# A helical minibinder against a SpoIIAA-like protein

Target, a SpoIIAA-like protein from Ohtaekwangia: MITRLHTVEGITLDFDSSVPYLLATYTGYATSQDFRSHCEFGITCVRQKVAEHGKVAWLTDLRKSEIFMEDDVKWTNEYWNVQVYESGLRYFALVMAENIFAAMNVEEFMEEHKRRKEPLVIKLFSDMESAAAWCREMLAV

Starting binder: DEKDRAIVESLARAREKIREQRKERRRRGRDDDDDDSDELDEREDIADEAAEAYFAGREPDSEGSREMVSRVADRAERRR

Computed backbone of the complex, before any changes:
Amino acid sequence: MITRLHTVEGITLDFDSSVPYLLATYTGYATSQDFRSHCEFGITCVRQKVAEHGKVAWLTDLRKSEIFMEDDVKWTNEYWNVQVYESGLRYFALVMAENIFAAMNVEEFMEEHKRRKEPLVIKLFSDMESAAAWCREMLAV
Amino acid sequence: DEKDRAIVESLARAREKIREQRKERRRRGRDDDDDDSDELDEREDIADEAAEAYFAGREPDSEGSREMVSRVADRAERRR
């Protein structure tokens, strides 16, 4: 069952109970305010779904995303990734952006995550099917 | 306006990375591996063209952008 949980301009958040995963879909440019608001709400969703289902993965679809502010990319690494891990998230899949500016944001995000040596597992995919299959595999213990 | 600022900042950062890469190469002498340097120059050119198209209200060259995005994705994937 797929449920819409939240929407801001440029970002929707859905829950798929069959995996389970939270799916954030980006379409166009989201302002820094809307981006951070979405991310904060997402932390509460992770906590709730872990309490309800014992586990949850996060899947971000960036295929139609436009650029992010660099401070927001840094904020995500320094704050959001830590908060969702503390809330019970272990697996975070990204589906790669199609435009060069967003792709450079993703590269920087992944490099910084590796430097930080945080325990959250973040993996990059070229398509939605591969990302979703990975989420199912990781959660099927 | 916010998006415009993000694009300007992204270009400045890309140019800074290229300057640092060229500076490091000079400190080690003329290196014998130019692949990373050439890719950074091409990446900057594609990003500059995409920004020009954006500010002119045109669609950017999608073929060059897709090729560069693929190379960026491959680098991010290899870093595990």

The site centres on a target helix bearing the hydrophobic Ile100, Phe101, Ala103 and Met104, followed by the acidic Glu107, Glu108 and Glu111. Target loops around Tyr29, Ile67 and Met96 flank it, as does a strand carrying Lys123 and Leu124. All structures and binding outcomes here are computed, and none has been tested by experiment. Each candidate edits the best binder so far, called the reference.

1. The arginine 79 to lysine variant is predicted to bind about equally. In helix 3, Arg79 rests against target Lys114 and makes a backbone hydrogen bond to it. Lysine keeps the charge but finds no lasting partner, which suggests that this contact contributes little. The reference stands.

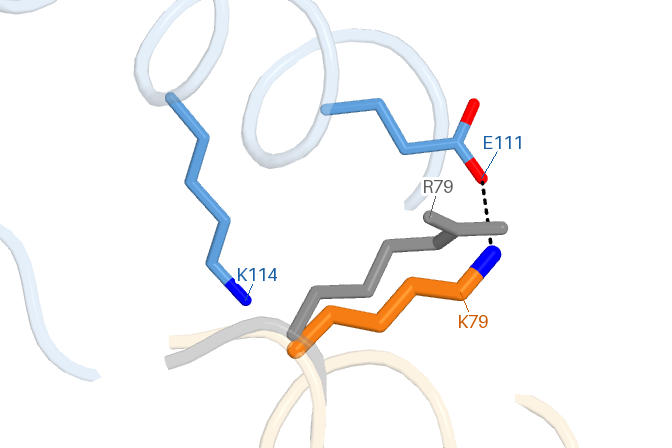
Arginine 79 to lysine near Glu111 and Lys114, with the old side chain gray, the new one orange and target residues blue. Only one of the repeated predictions is pictured each time, with dashes for its possible hydrogen bonds; the discussion ignores those that don't recur across predictions.

2. Glutamate 2 to tryptophan, leucine 11 to tryptophan and arginine 13 to isoleucine appear, by computation, to compromise binding severely. In helix 1, Glu2 hydrogen-bonds to target Tyr29 and the Ser32 backbone, Leu11 touches target Phe101, and Arg13 pairs with target Glu108. Lost polar bonds or added bulk could be responsible, but no dependable pose remains to tell them apart.

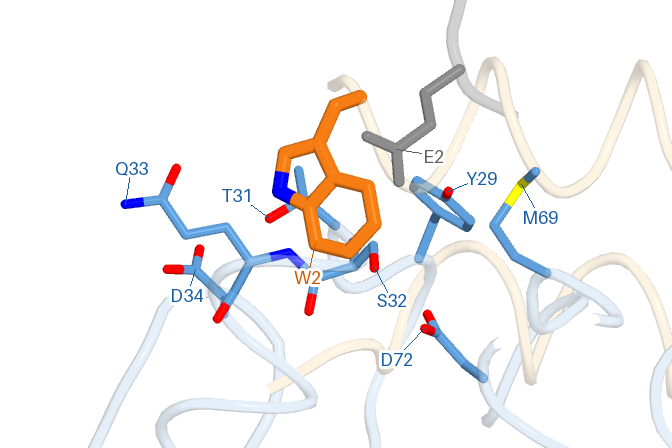
Glutamate 2 to tryptophan, overlaid on the earlier pose near target Tyr29, Thr31, Ser32 and Met69.

3. With alanine 6 to lysine, arginine 43 to lysine and alanine 50 to proline, predicted binding is far looser and the pose uncertain. Lysine puts a long, charged chain where Ala6 meets target Ile67 and Met69. Proline may distort helix 2 beside target Phe101, while Lys43 could alter the salt bridge to target Glu107.

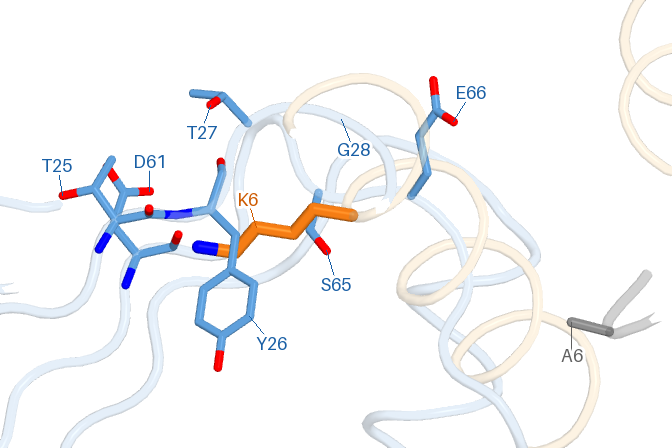
Alanine 6 to lysine, overlaid on the earlier pose near target Tyr26, Ser65 and Glu66.

4. Glutamate 77 to valine looks like a wash in the prediction. This helix 3 position goes from grazing target Leu124 to packing against it, while binder Ser10 loses target Phe101. The new hydrophobic contact brings no evident net gain, and the edit is dropped.

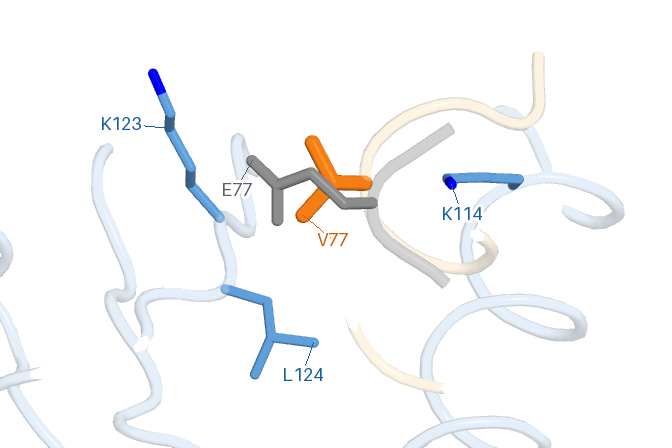
Glutamate 77 to valine beside target Lys114, Lys123 and Leu124.

5. The alanine 6 to tryptophan variant is expected to bind far worse, and it has no reliable pose. Because the edit stands alone, it shows that this position is sensitive. Alanine's methyl group probably lets helix 1 lie close against target Ile67 and Met69, leaving no room for an indole ring.

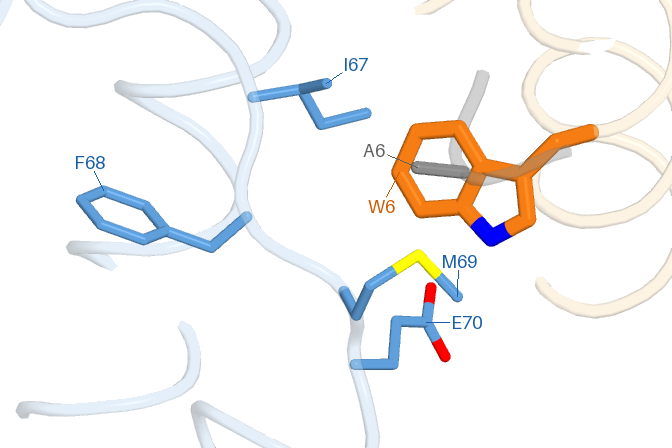
Alanine 6 to tryptophan, overlaid on the earlier pose near target Ile67, Phe68, Met69 and Glu70.

6. In the modelling, alanine 51 to leucine appears to compromise binding severely. Ala51, in helix 2, only brushes target Phe101, and the variant cannot be placed with confidence. So faint a contact does not explain the loss, though leucine might disturb the binder's own packing.

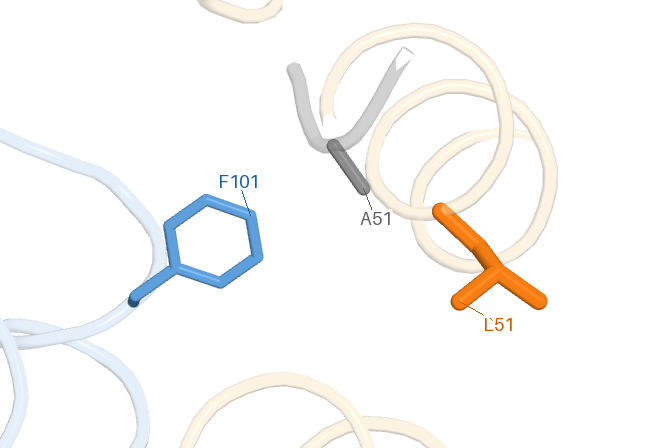
Alanine 51 to leucine beside target Phe101.

7. With alanine 6 to valine, valine 69 to phenylalanine and arginine 80 to tyrosine, the binder is predicted to hold far more loosely, in no settled pose. Val69 of helix 3 nestles among target Met96, Glu98, Ile100 and Ala103, whereas the terminal Arg80 hardly reaches target Lys114. Crowding at position 6 or 69 is plausible, but neither is isolated.

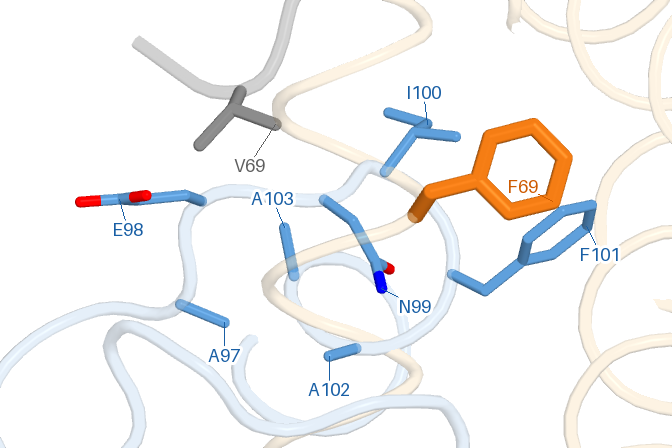
Valine 69 to phenylalanine, overlaid on the earlier pose near target Glu98, Ile100 and Ala103.

8. Arginine 80 to glutamine looks like a step forward in predicted binding. Gln80 lies against target Lys123 and hydrogen-bonds to the backbone of target Leu124, although binder Ser10 and Ala76 lose packing. A neutral amide plausibly suits an exposed strand backbone flanked by lysines. This candidate becomes the reference.

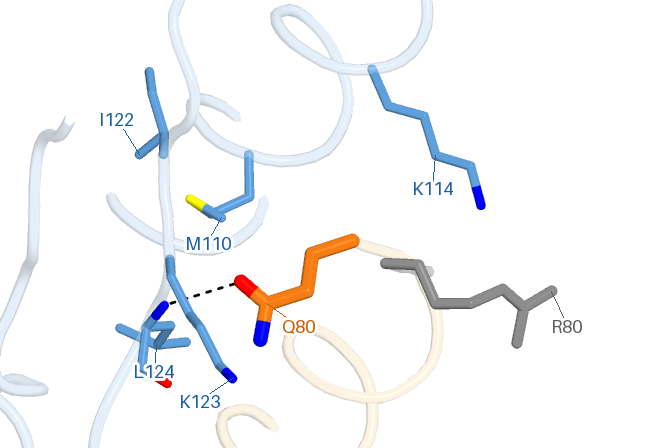
Arginine 80 to glutamine beside target Lys114, Lys123 and Leu124.

9. The variant with lysine 17 to methionine, arginine 43 to tyrosine and valine 69 to glutamate is predicted to bind far worse. Lys17 in helix 1 bridges to target Glu107 and Glu111, and Arg43 to Glu107. The edits remove those positive charges and put an acid beside target Ile100 and Glu98. Any of them could account for the absence of a credible pose.

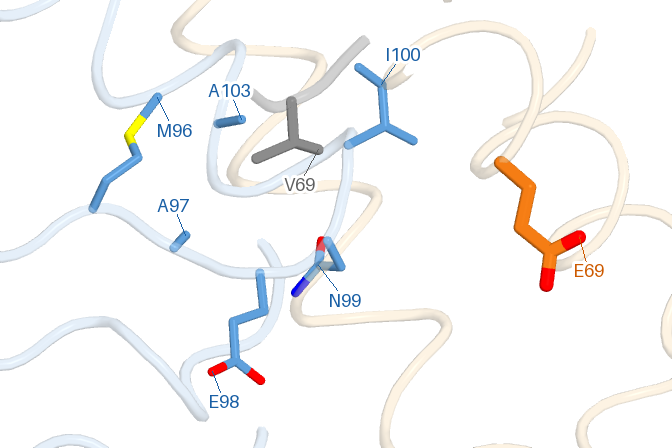
Valine 69 to glutamate, overlaid on the earlier pose near target Met96, Glu98, Ile100 and Ala103.

10. Serine 10 to asparagine, alanine 14 to glutamine and valine 69 to isoleucine appear to boost computed binding. In helix 1, two marginal contacts firm up: Asn10 packs against target Ile67 and hydrogen-bonds to Glu70, and Gln14 reaches target Met104. Ile69 keeps target Ile100 and Ala103 and reaches Met96. Binder Tyr54 and Pro60 also meet target Phe101, and binder Ser65 meets target Ile100, though some other contacts lapse. Modest growth seems to fill gaps, but the credit cannot be divided. All three edits enter the reference.

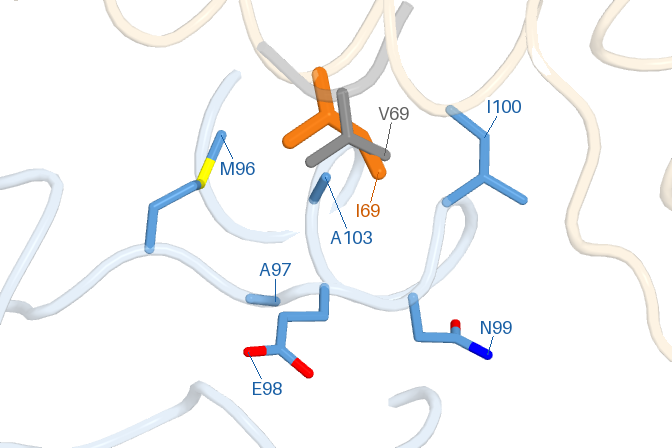
Valine 69 to isoleucine among target Met96, Glu98, Ile100 and Ala103.

11. With isoleucine 7 to aspartate, asparagine 10 to glutamine and arginine 43 to lysine, modelled binding is far looser and the placement unreliable. Ile7 of helix 1 lies against target Ile67 and Phe101, where a carboxylate would be costly to bury. The other edits keep their chemistry but could misalign the bonds to target Glu70 and Glu107.

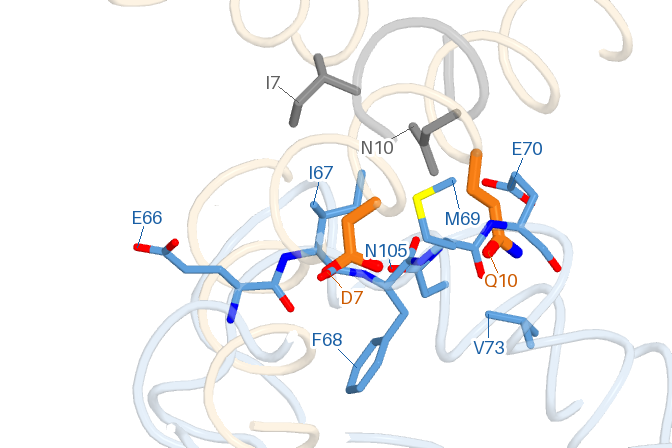
Asparagine 10 to glutamine and isoleucine 7 to aspartate, overlaid on the earlier pose near target Ile67, Glu70 and Asn105.

12. Proline 60 to leucine looks like a step backward in the prediction. The loop proline rests on target Phe101, whereas leucine merely skims target Ile100. Binder Tyr54 and Ser65 also lose their hold on these residues, suggesting that the rigid ring shapes the whole loop.

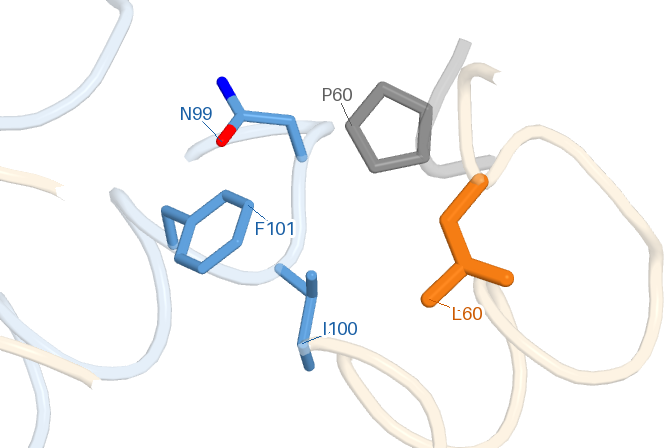
Proline 60 to leucine beside target Asn99, Ile100 and Phe101.

13. The glutamine 80 to arginine variant is expected to bind about equally. Arginine still touches target Lys123, at the price of a like charge nearby, and gives up the Leu124 hydrogen bond. Glutamine stays, but its earlier advantage seems to depend on the rest of the interface.

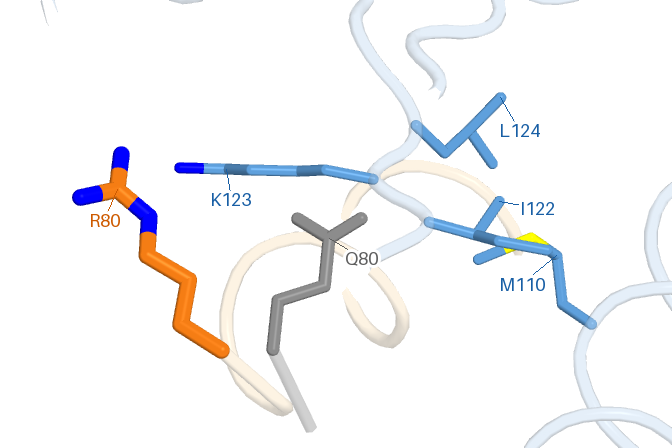
Glutamine 80 to arginine beside target Ile122, Lys123 and Leu124.

14. By computation, glutamate 2 to glutamine, arginine 5 to glutamine and alanine 51 to glutamate appear to compromise binding. Gln2 keeps the hydrogen bonds to target Tyr29 and Ser32, Gln5 still touches target Met69, and Glu51 remains marginal. The edited contacts thus explain little. Elsewhere, binder Pro60 leaves target Phe101 and binder Lys17 loses target Glu108. Enlarging position 51 is again a suspect, though not isolated here.

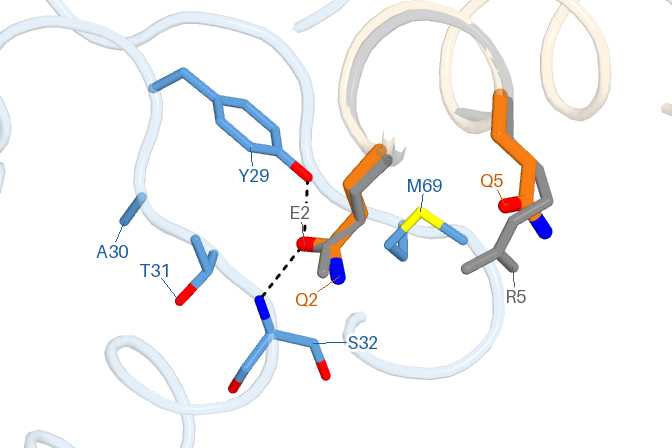
Glutamate 2 to glutamine and arginine 5 to glutamine near target Tyr29, Thr31, Ser32 and Met69.

15. With glutamate 2 to histidine, lysine 3 to leucine and alanine 76 to tryptophan, predicted binding is far looser and no pose is trustworthy. Leucine cannot replace the salt bridge from Lys3 to target Glu66. Histidine may miss the hydrogen bonds of Glu2, and tryptophan may crowd helix 3 against target Leu124.

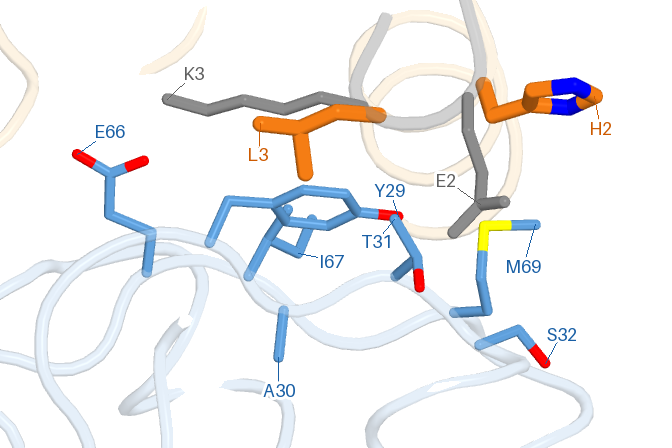
Glutamate 2 to histidine and lysine 3 to leucine, overlaid on the earlier pose near target Tyr29, Ser32 and Glu66.

16. Valine 72 to isoleucine looks like an improvement in the model. This helix 3 residue keeps target Met96 and Glu107 and now reaches Ala103. The extra carbon probably fills a small hollow, outweighing packing lost by binder Tyr54 and Met68. The edit joins the reference.

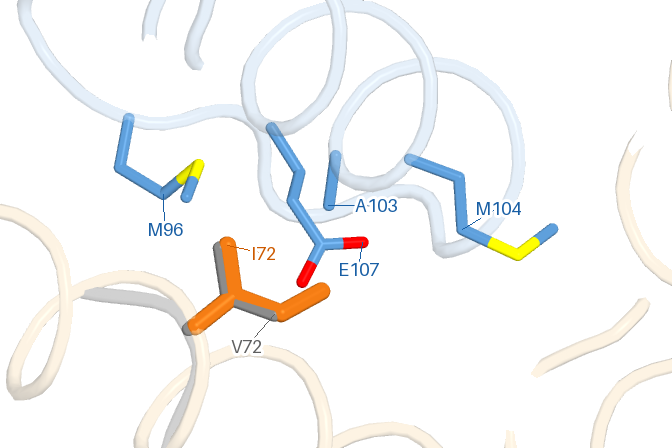
Valine 72 to isoleucine among target Met96, Ala103, Met104 and Glu107.

17. The variant with leucine 11 to glutamine, lysine 17 to arginine and glutamate 77 to glutamine is predicted to bind about equally. Position 11 has no lasting contact before or after. Arg17 keeps target Glu111 and trades Glu108 for Glu107, so either base seems to serve. Gln77 adds a hydrogen bond to the target's Leu124 backbone without net benefit, and the reference stands.

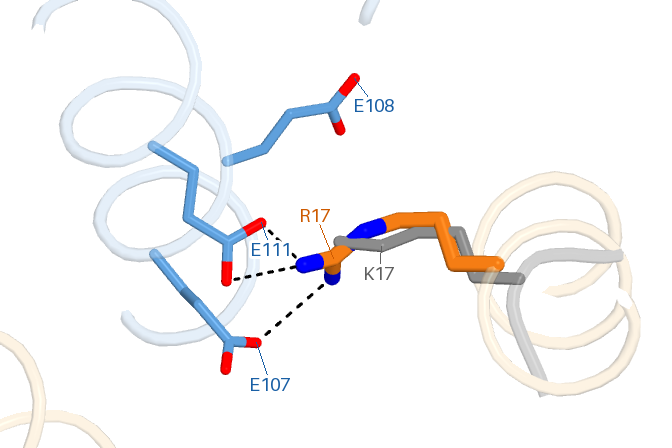
Lysine 17 to arginine facing target Glu107, Glu108 and Glu111.

18. Glutamine 14 to methionine appears neutral for computed binding. Both side chains lie against target Met104, suggesting that reach matters more here than polarity. Glutamine is retained.

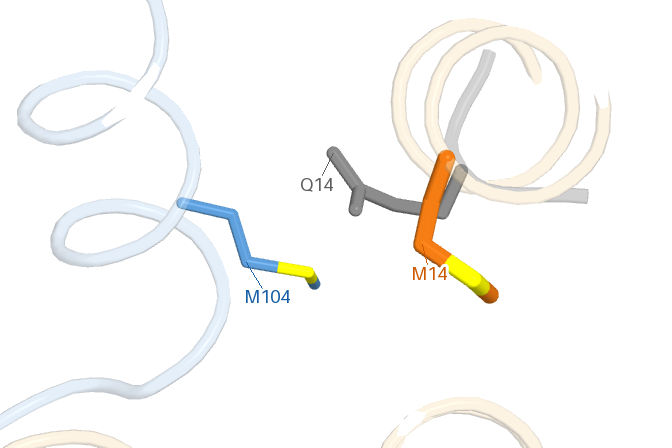
Glutamine 14 to methionine beside target Met104.

19. With alanine 6 to serine, glutamate 9 to aspartate and arginine 13 to methionine, the binder is expected to hold far more loosely. The pose shifts: Ser6 meets target Tyr29 instead of Ile67 and Met69, and binder Glu2 loses Tyr29 and Thr31. Asp9, in helix 1, lacks even its predecessor's faint contacts, and Met13 cannot bridge to target Glu108. The lost charge and the polar group at position 6 are both plausible causes.

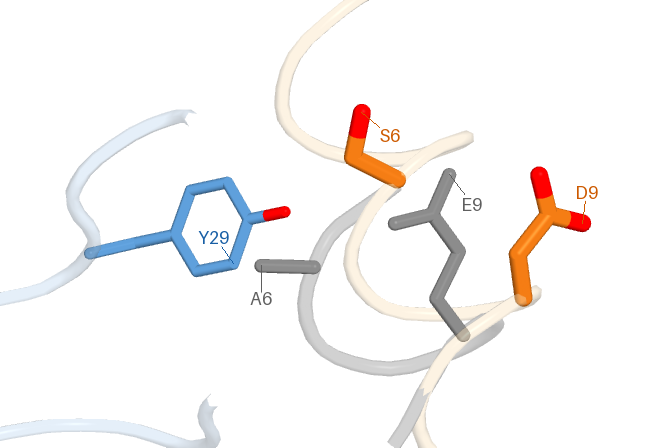
Alanine 6 to serine and glutamate 9 to aspartate near target Tyr29, with the old binder overlaid on the new pose.

The best design is candidate 16, which carries Asn10, Gln14, Ile69, Ile72 and Gln80. It has a confidently modelled interface and is predicted to bind far better than the starting binder.

Final binder: DEKDRAIVENLARQREKIREQRKERRRRGRDDDDDDSDELDEREDIADEAAEAYFAGREPDSEGSREMISRIADRAERRQ

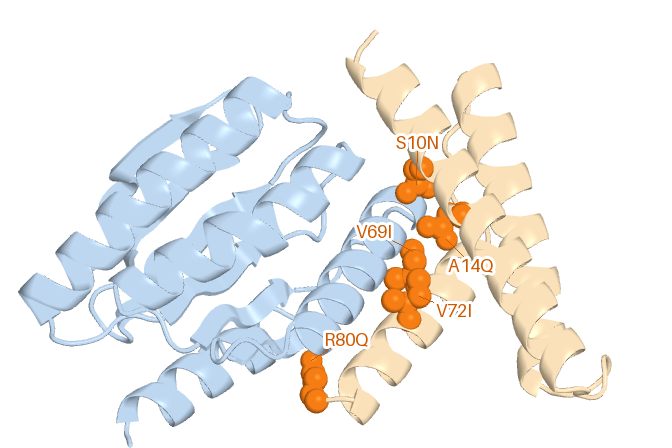
The final complex, with the target pale blue, the binder pale orange and side chains that differ from the start as orange spheres.

The predictions favor a closely fitted hydrophobic centre. Binder positions 69 and 72 suit isoleucine against target Met96 and Ala103, with 69 also covering Ile100. Binder Ile7, Ala50 and Pro60 surround target Phe101, and position 14 accepts glutamine or methionine over target Met104.

Around this centre, the favored design sets positive charges at 13, 17, 43 and 75 against the target's Glu107, Glu108 and Glu111. Binder Glu2 and Lys3 hold the start of helix 1 at target Tyr29, Ser32 and Glu66, and Asn10 bonds to target Glu70. Positions 77 and 79 are tolerant, and glutamine at 80 helps only in some settings.

The predictions argue against enlarging Ala6 or Ala51, or replacing Pro60 with leucine. Burying charges and removing salt bridges also look risky, although that evidence comes only from combined edits.